# Mutating a nanobody against a TipAS domain

The target is a TipAS antibiotic-recognition domain-containing protein from Streptomyces.

Target sequence: MSTTGGCRFAELMVAGTPVDDGAVQAEVDVHYQGVCRFWPPNAAAYKGLGRTYVDDPQFRVNFDRIAEGLAVYQRDAMVVYADARLD

Starting nanobody, numbered sequentially along its chain: QVQLQESGGGLVQAGGSLRLSCAASGTLFSFLIPGWYRQAPGKERELVAGINFLGRTKYADSVKSRFTISRDNAKNTVYLQMNSLKPEDTAVYYCAADNLLNSGSEYWGQGTQVTVSS

In silico complex, binder last:
């Protein structure tokens, strides 16, 4: 069982859930609310964070240690969210 | 194992300054969204200052222009510079951070006492 109990992105990815599925997008909303705590990012900034997860080696290695492919999966889910919900 | 440890608290006269530090172990602050919080006796814990992944800051109105949050990723440390301290700033100050690697997870330090005497 995952030690990240709360890493729902990994569970959804392993289950084969598409990134645009309502369950995935609800989890992106949880992520966005945490990121919004002090200053809410716009669409470009939120997508930029997603790109960092994939492109920055420290982020990439740490996400993919949770589950292989997770950085890309979460980045893609964040793009869907940003396009649908953010300016 | 991730831990946040505050330091720099103490007793200071009104008008004085202190700098609080929060050191992280077991993770890097680049993966976190840190903030400083405080709790005075009999009051609810409140946000004092936060800094997001873009380096943008937020401050409680009561401390704006007097306090400055900053982050030194090379030292894996977040600071709170507190100037022009007032007796109403007396509280236990906590470092806390949300985890970008696992939504809904956050870490808290044990707190450091700041006492401002008149």

Every structure and binding effect here comes from computed models of the complex, and none is measured.

## N52T

Problem: What happens when the binder's N52, in CDR2, becomes threonine, another small polar residue?

Solution: Predicted affinity decreases. Both side chains only graze the target's W39, but the contacts around them change: the binder's R56 loses its hold on W39, while its L100 gains contact with target F59. The loss at W39 may outweigh that gain. The starting design remains the running best.

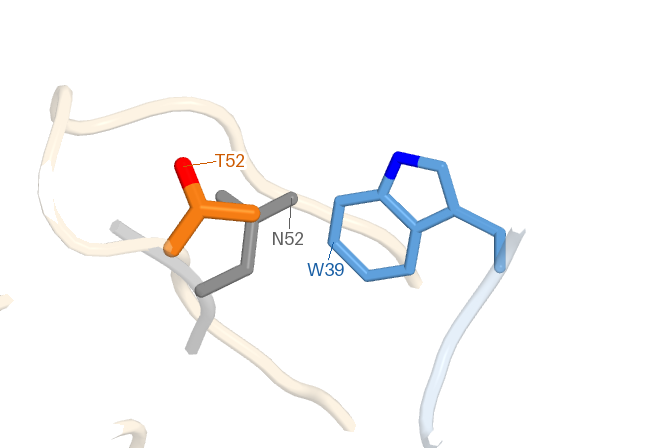
N52T beside target W39, with the old side chain in gray, the new one in orange and the target in blue. These views use one predicted model apiece and draw its polar contacts as dashes; the text goes by what most predictions agree on, which may be fewer bonds.

## S30W+I51L

Problem: This variant puts tryptophan at binder position 30 in CDR1 and leucine at position 51 in CDR2. How does the pair fare?

Solution: It is predicted to weaken binding greatly. In the starting design, S30 brushes target F59 and I51 brushes target F38. The variant cannot be placed reliably on the target, so its contacts are unknown. The bulky tryptophan may not fit, but either mutation could be responsible, and both are dropped.

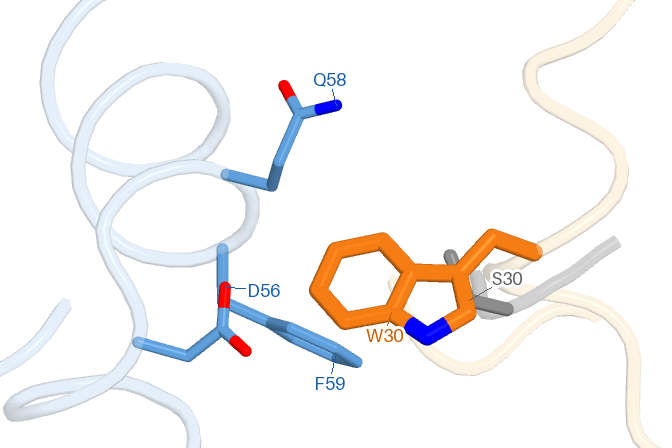
S30W with target residues D56, Q58 and F59.

## L101P

Problem: What does proline do in place of L101, in the binder's CDR3?

Solution: Predicted affinity is far lower. L101 rests against the target's N62 and F63, and with proline no dependable binding arrangement emerges. Proline shortens the hydrophobic reach of this position and restricts the loop's backbone, and either effect could explain the loss. Leucine stays.

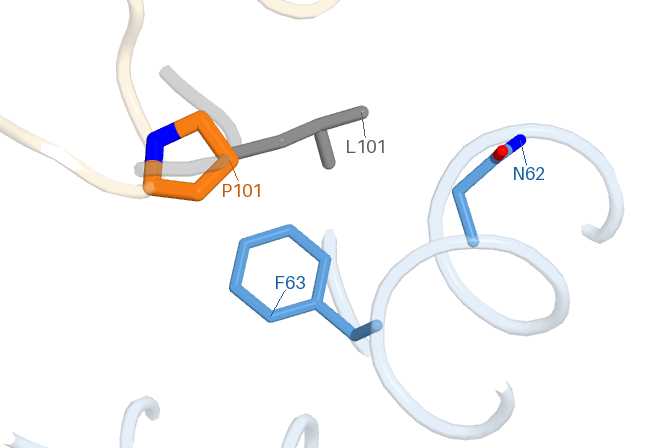
L101P with target residues N62 and F63.

## G35S

Problem: The binder's G35, at the end of CDR1, has no side chain. Does adding a small one, serine, help or hurt?

Solution: G35S is predicted to weaken binding. Glycine makes only glancing contact with target F38, whereas serine presses against the ring, and the binder's I33 loses its own contact with it. Elsewhere, binder F53 reaches target A45, and binder L100 gains contact with target F59 and a backbone hydrogen bond to target Y53.

Added contacts do not guarantee an improvement. One reading is that a polar serine is a poor substitute for isoleucine against an aromatic ring. G35 is retained.

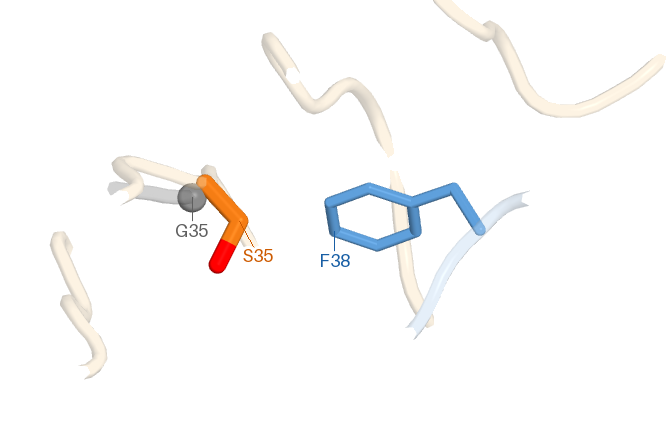
G35S with target residue F38.

## G50L+L100M

Problem: Suppose the binder's G50 in CDR2 becomes leucine while L100 in CDR3 becomes methionine. What follows?

Solution: Predicted affinity decreases sharply. Beforehand, G50 lies just within reach of target F38, and L100 leans on target L49. Afterward, the modelled complex is too uncertain to read. Leucine at 50 could crowd the space around F38, although its effect cannot be separated from that of L100M. The starting design is still the running best.

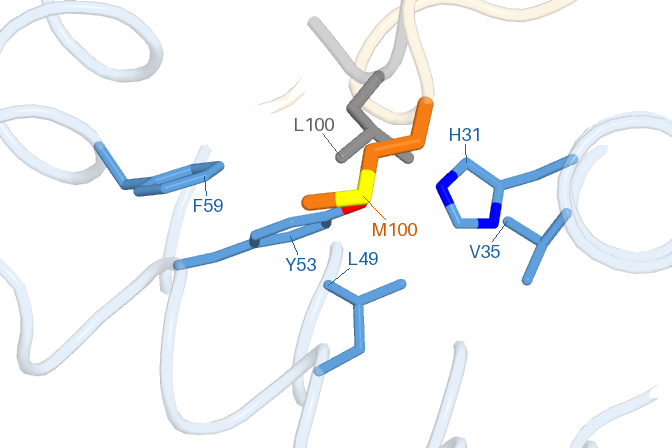
L100M, with the variant laid onto the earlier design's pose, among target residues H31, V35, L49, Y53 and F59.

## K58N

Problem: What comes of exchanging the long, positive K58 in the binder's CDR2 for a shorter, neutral asparagine?

Solution: Predicted affinity increases. Lysine simply lies against target F38. Asparagine forms a hydrogen bond to the F38 backbone and fits against the target's W39 and P40, so its short amide seems well matched to this spot where a helix gives way to a loop.

Other contacts adjust too. The binder's framework residue Y37 gains a hydrogen bond to the backbone of target R37 and meets F38, which binder L47 no longer touches. Binder F53 leaves the target's V35 and P41 for T52. This variant becomes the running best.

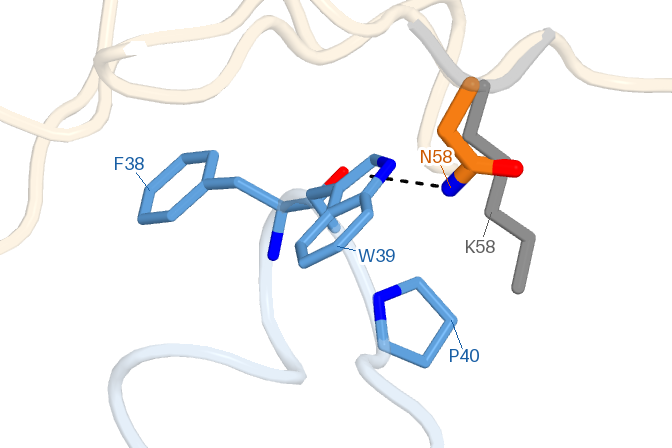
K58N, with the old binder laid onto the new pose, beside target residues F38, W39 and P40.

## N52L

Problem: With K58N in place, how does a hydrophobic leucine do at binder position 52 in CDR2?

Solution: Predicted affinity is lower. N52 now sits against target W39, and leucine does the same, while binder L47 regains contact with target F38. Leucine might seem a natural partner for tryptophan, and these contacts do not explain the decline. The mutation is set aside.

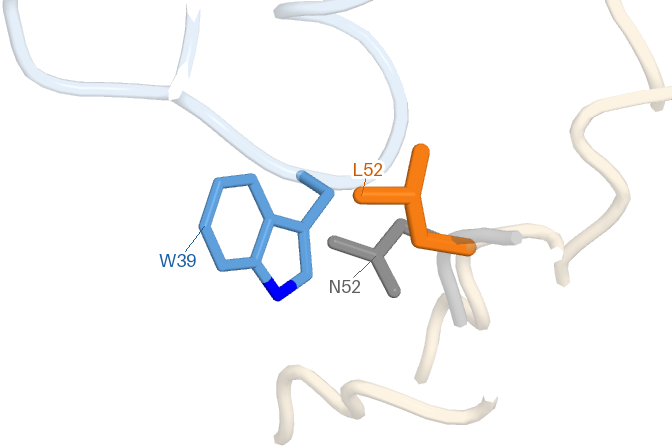
N52L with target residue W39.

## R56S

Problem: What is the effect of trimming the binder's R56, also in CDR2, down to serine?

Solution: The mutation is predicted to strengthen binding. Serine keeps the contact that arginine makes with target W39, so a long side chain is not needed to reach it. Over in CDR3, binder S105 gains a backbone hydrogen bond to target R37, which suggests the benefit may be indirect. R56S joins K58N in the running best.

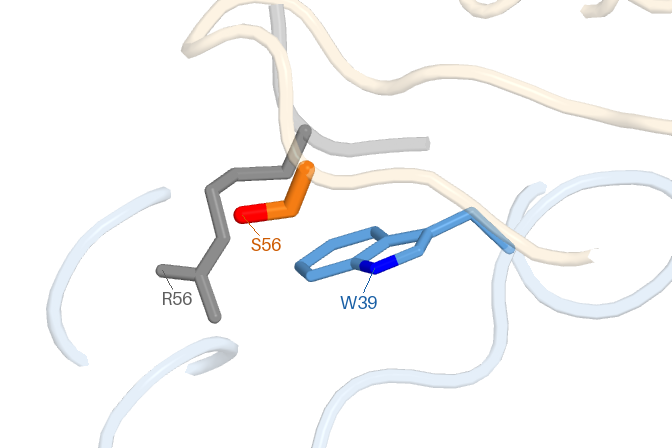
R56S with target residue W39.

## N52L again

Problem: The binder's CDR2 now has a smaller residue at 56. How does leucine at 52 fare in this setting?

Solution: Once more, predicted affinity decreases. Leucine keeps asparagine's contact with target W39, and binder T57 gains a backbone hydrogen bond to that tryptophan. However, binder N58 loses contact with target P40, and the salt bridge to target R37 passes from binder E106 to D98.

Since threonine and leucine both fall short, the shape or polarity of asparagine may help organize CDR2. N52 stays.

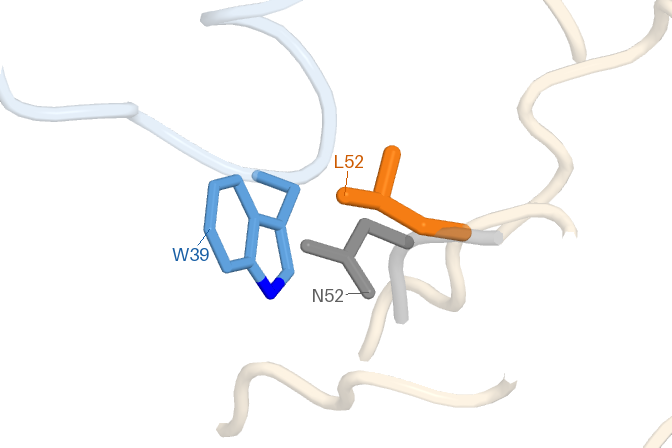
N52L next to the target's W39.

## S105H

Problem: How does the design respond when S105, in the binder's CDR3, becomes histidine?

Solution: S105H is predicted to weaken binding. The backbone hydrogen bond between S105 and target R37 disappears, and histidine finds no lasting partner on the target. The larger ring may alter how the loop lies while offering nothing in return. The running best is unchanged.

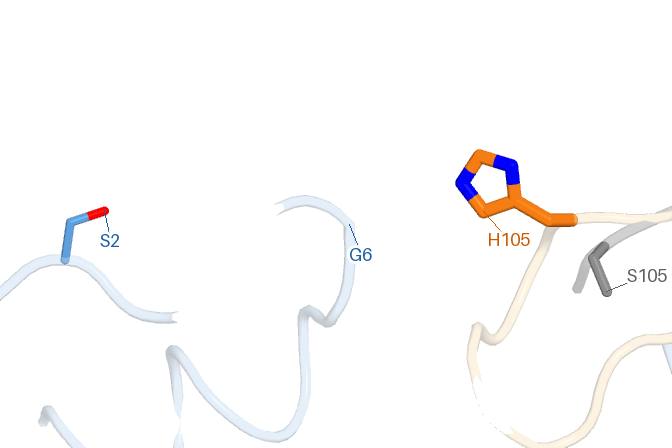
S105H with target residues S2 and G6.

## N52R+E106Y

Problem: This variant brings arginine to binder position 52 in CDR2 and tyrosine to position 106 in CDR3. Which way does the prediction move?

Solution: Predicted affinity is much lower. In the running best, N52 contacts target W39, and E106 lies against target R37 in a salt bridge. The variant yields no trustworthy placement. Tyrosine cannot form that salt bridge, and arginine adds bulk and charge where other substitutions already do poorly. Either could be the cause, and neither is kept.

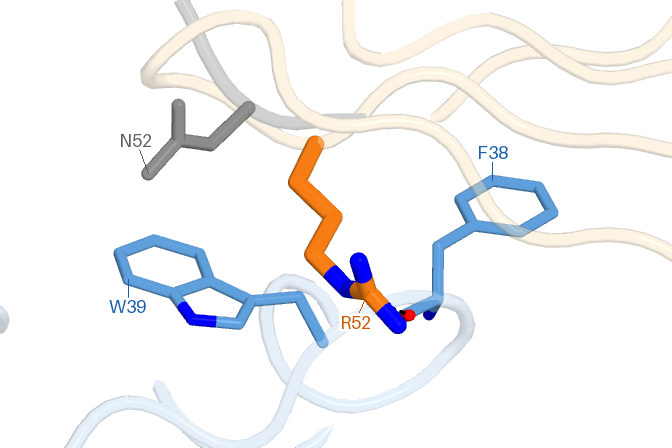
N52R with target residues F38 and W39.

## G35Y

Problem: What if the binder's G35 in CDR1 takes a large aromatic side chain, tyrosine?

Solution: G35Y is predicted to weaken binding severely. In place of glycine's light touch on target F38, tyrosine lies against target R37 and hydrogen-bonds to it, and the whole binder shifts. Binder L47 picks up target R37 and F38, and binder F53 picks up target V35. Meanwhile, binder S30 loses its hydrogen bond to target Q58 and its contact with F59, and binder I33 comes away from F38.

Both serine and tyrosine at 35 separate I33 from F38, suggesting that glycine is useful for the room it leaves. It remains in the running best.

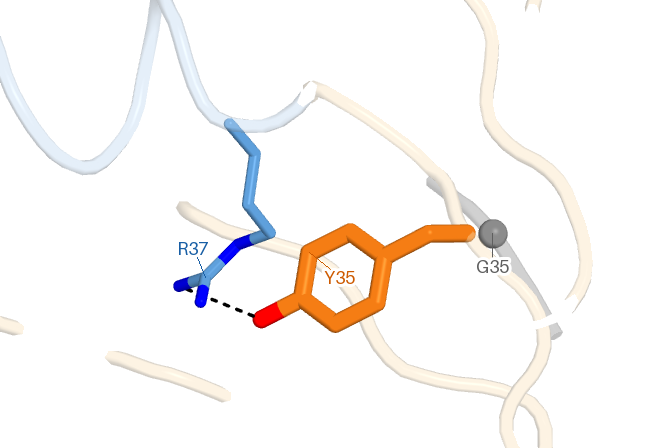
G35Y, with the old binder laid onto the new pose, beside target residue R37.

## S30K+F31L

Problem: Two neighbors in the binder's CDR1 change together, S30 to lysine and F31 to leucine. What is the result?

Solution: Predicted affinity is higher. Like serine, K30 hydrogen-bonds to target Q58 and touches target F59, but it also lies along Q58 and forms a salt bridge with target D56. L31 keeps phenylalanine's contacts with the target's F59 and N62 while giving up Q58. Binder S105 loses its backbone hydrogen bond to target R37.

The new charge pair is a plausible source of the gain, though neither mutation is tested alone. Both are carried into the running best.

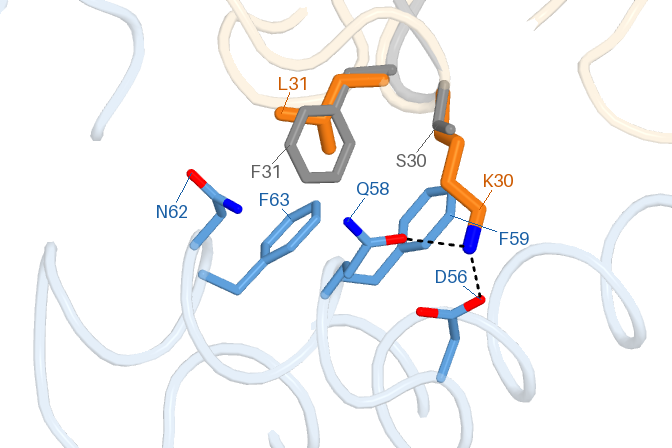
S30K+F31L with target residues D56, Q58, F59, N62 and F63.

## L28F

Problem: What does the binder gain or lose when L28 in CDR1 grows into phenylalanine?

Solution: Predicted affinity is essentially unchanged. Leucine contacts target Q58, and phenylalanine reaches both Q58 and F59, while binder L31 gains target F63. At the same time, binder K30 loses its salt bridge to target D56 and its hydrogen bond to Q58. The added nonpolar contact appears to offset the polar losses, and the running best keeps L28.

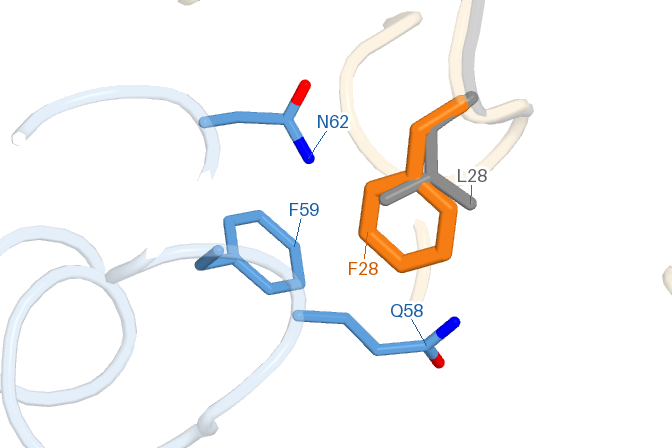
L28F with target residues Q58, F59 and N62.

## L28E+N58R

Problem: How do two charged residues fare in the binder, glutamate at 28 in CDR1 and arginine at 58 in CDR2?

Solution: Together they are predicted to weaken binding. E28 replaces leucine's nonpolar contact with target Q58 by a hydrogen bond. R58 still touches target P40 but lacks asparagine's contact with W39 and its hydrogen bond to the F38 backbone. Lysine also does less well than asparagine at 58, which makes N58R the likelier culprit, although L28E may contribute. Neither is adopted.

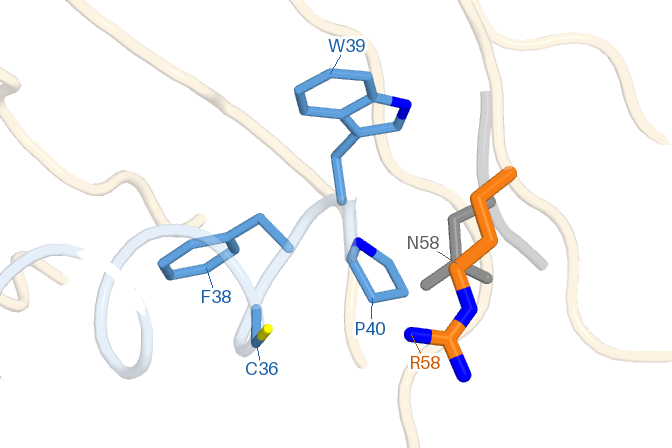
N58R with target residues C36, F38, W39 and P40.

## S56R

Problem: What happens if arginine returns to binder position 56 in CDR2, now that CDR1 carries S30K+F31L?

Solution: Predicted affinity stays about the same. Either side chain rests against target W39. Serine's earlier advantage does not show here, for reasons the contacts leave unclear, so it may depend on the rest of the sequence. The running best keeps S56.

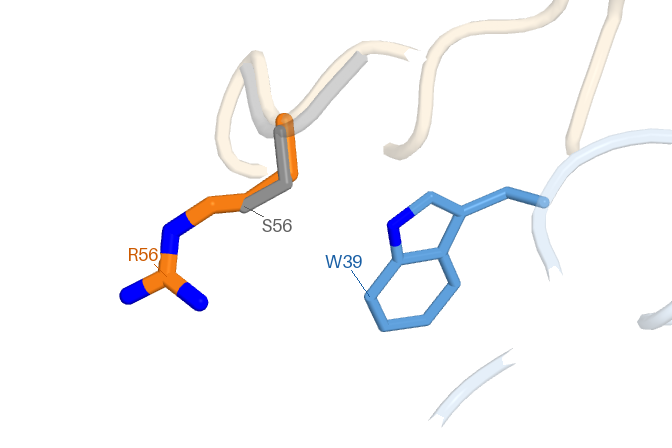
S56R with target residue W39.

## S30K+F31L+R56S+K58N

The best design overall carries S30K+F31L+R56S+K58N. Its predicted affinity is far higher than that of the starting nanobody, and its interface is modelled with confidence.

Final sequence: QVQLQESGGGLVQAGGSLRLSCAASGTLFKLLIPGWYRQAPGKERELVAGINFLGSTNYADSVKSRFTISRDNAKNTVYLQMNSLKPEDTAVYYCAADNLLNSGSEYWGQGTQVTVSS

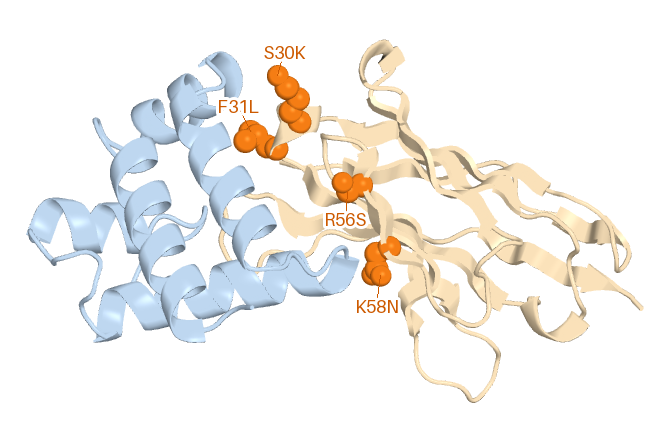
The whole final complex, with the target in pale blue, the binder in pale orange and the side chains that differ from the start as orange spheres.

## What this target wants from a binder

Around the target's R37, F38, W39 and P40, the predictions favor compact polar residues in CDR2 alongside hydrophobic and aromatic support. The binder's N58 hydrogen-bonds to the target backbone, N52 lies against W39, and I33 and Y37 cover F38. Binder position 56 reaches W39 with either serine or arginine, and serine does at least as well.

Along the target's stretch from D56 to F63, they favor binder K30 together with L31, pairing a salt bridge to D56 with nonpolar contact on F59. Binder position 28 accepts leucine or phenylalanine. The binder's F53 and L100 supply hydrophobic surface around target L49, and its L101 does so at N62 and F63.

The predictions disfavor serine or tyrosine at binder position 35, threonine or leucine at 52, proline at 101 and histidine at 105, and they lean against long positive side chains at 58. S30W+I51L, G50L+L100M and N52R+E106Y are strongly disfavored as pairs, with the share of each mutation unresolved.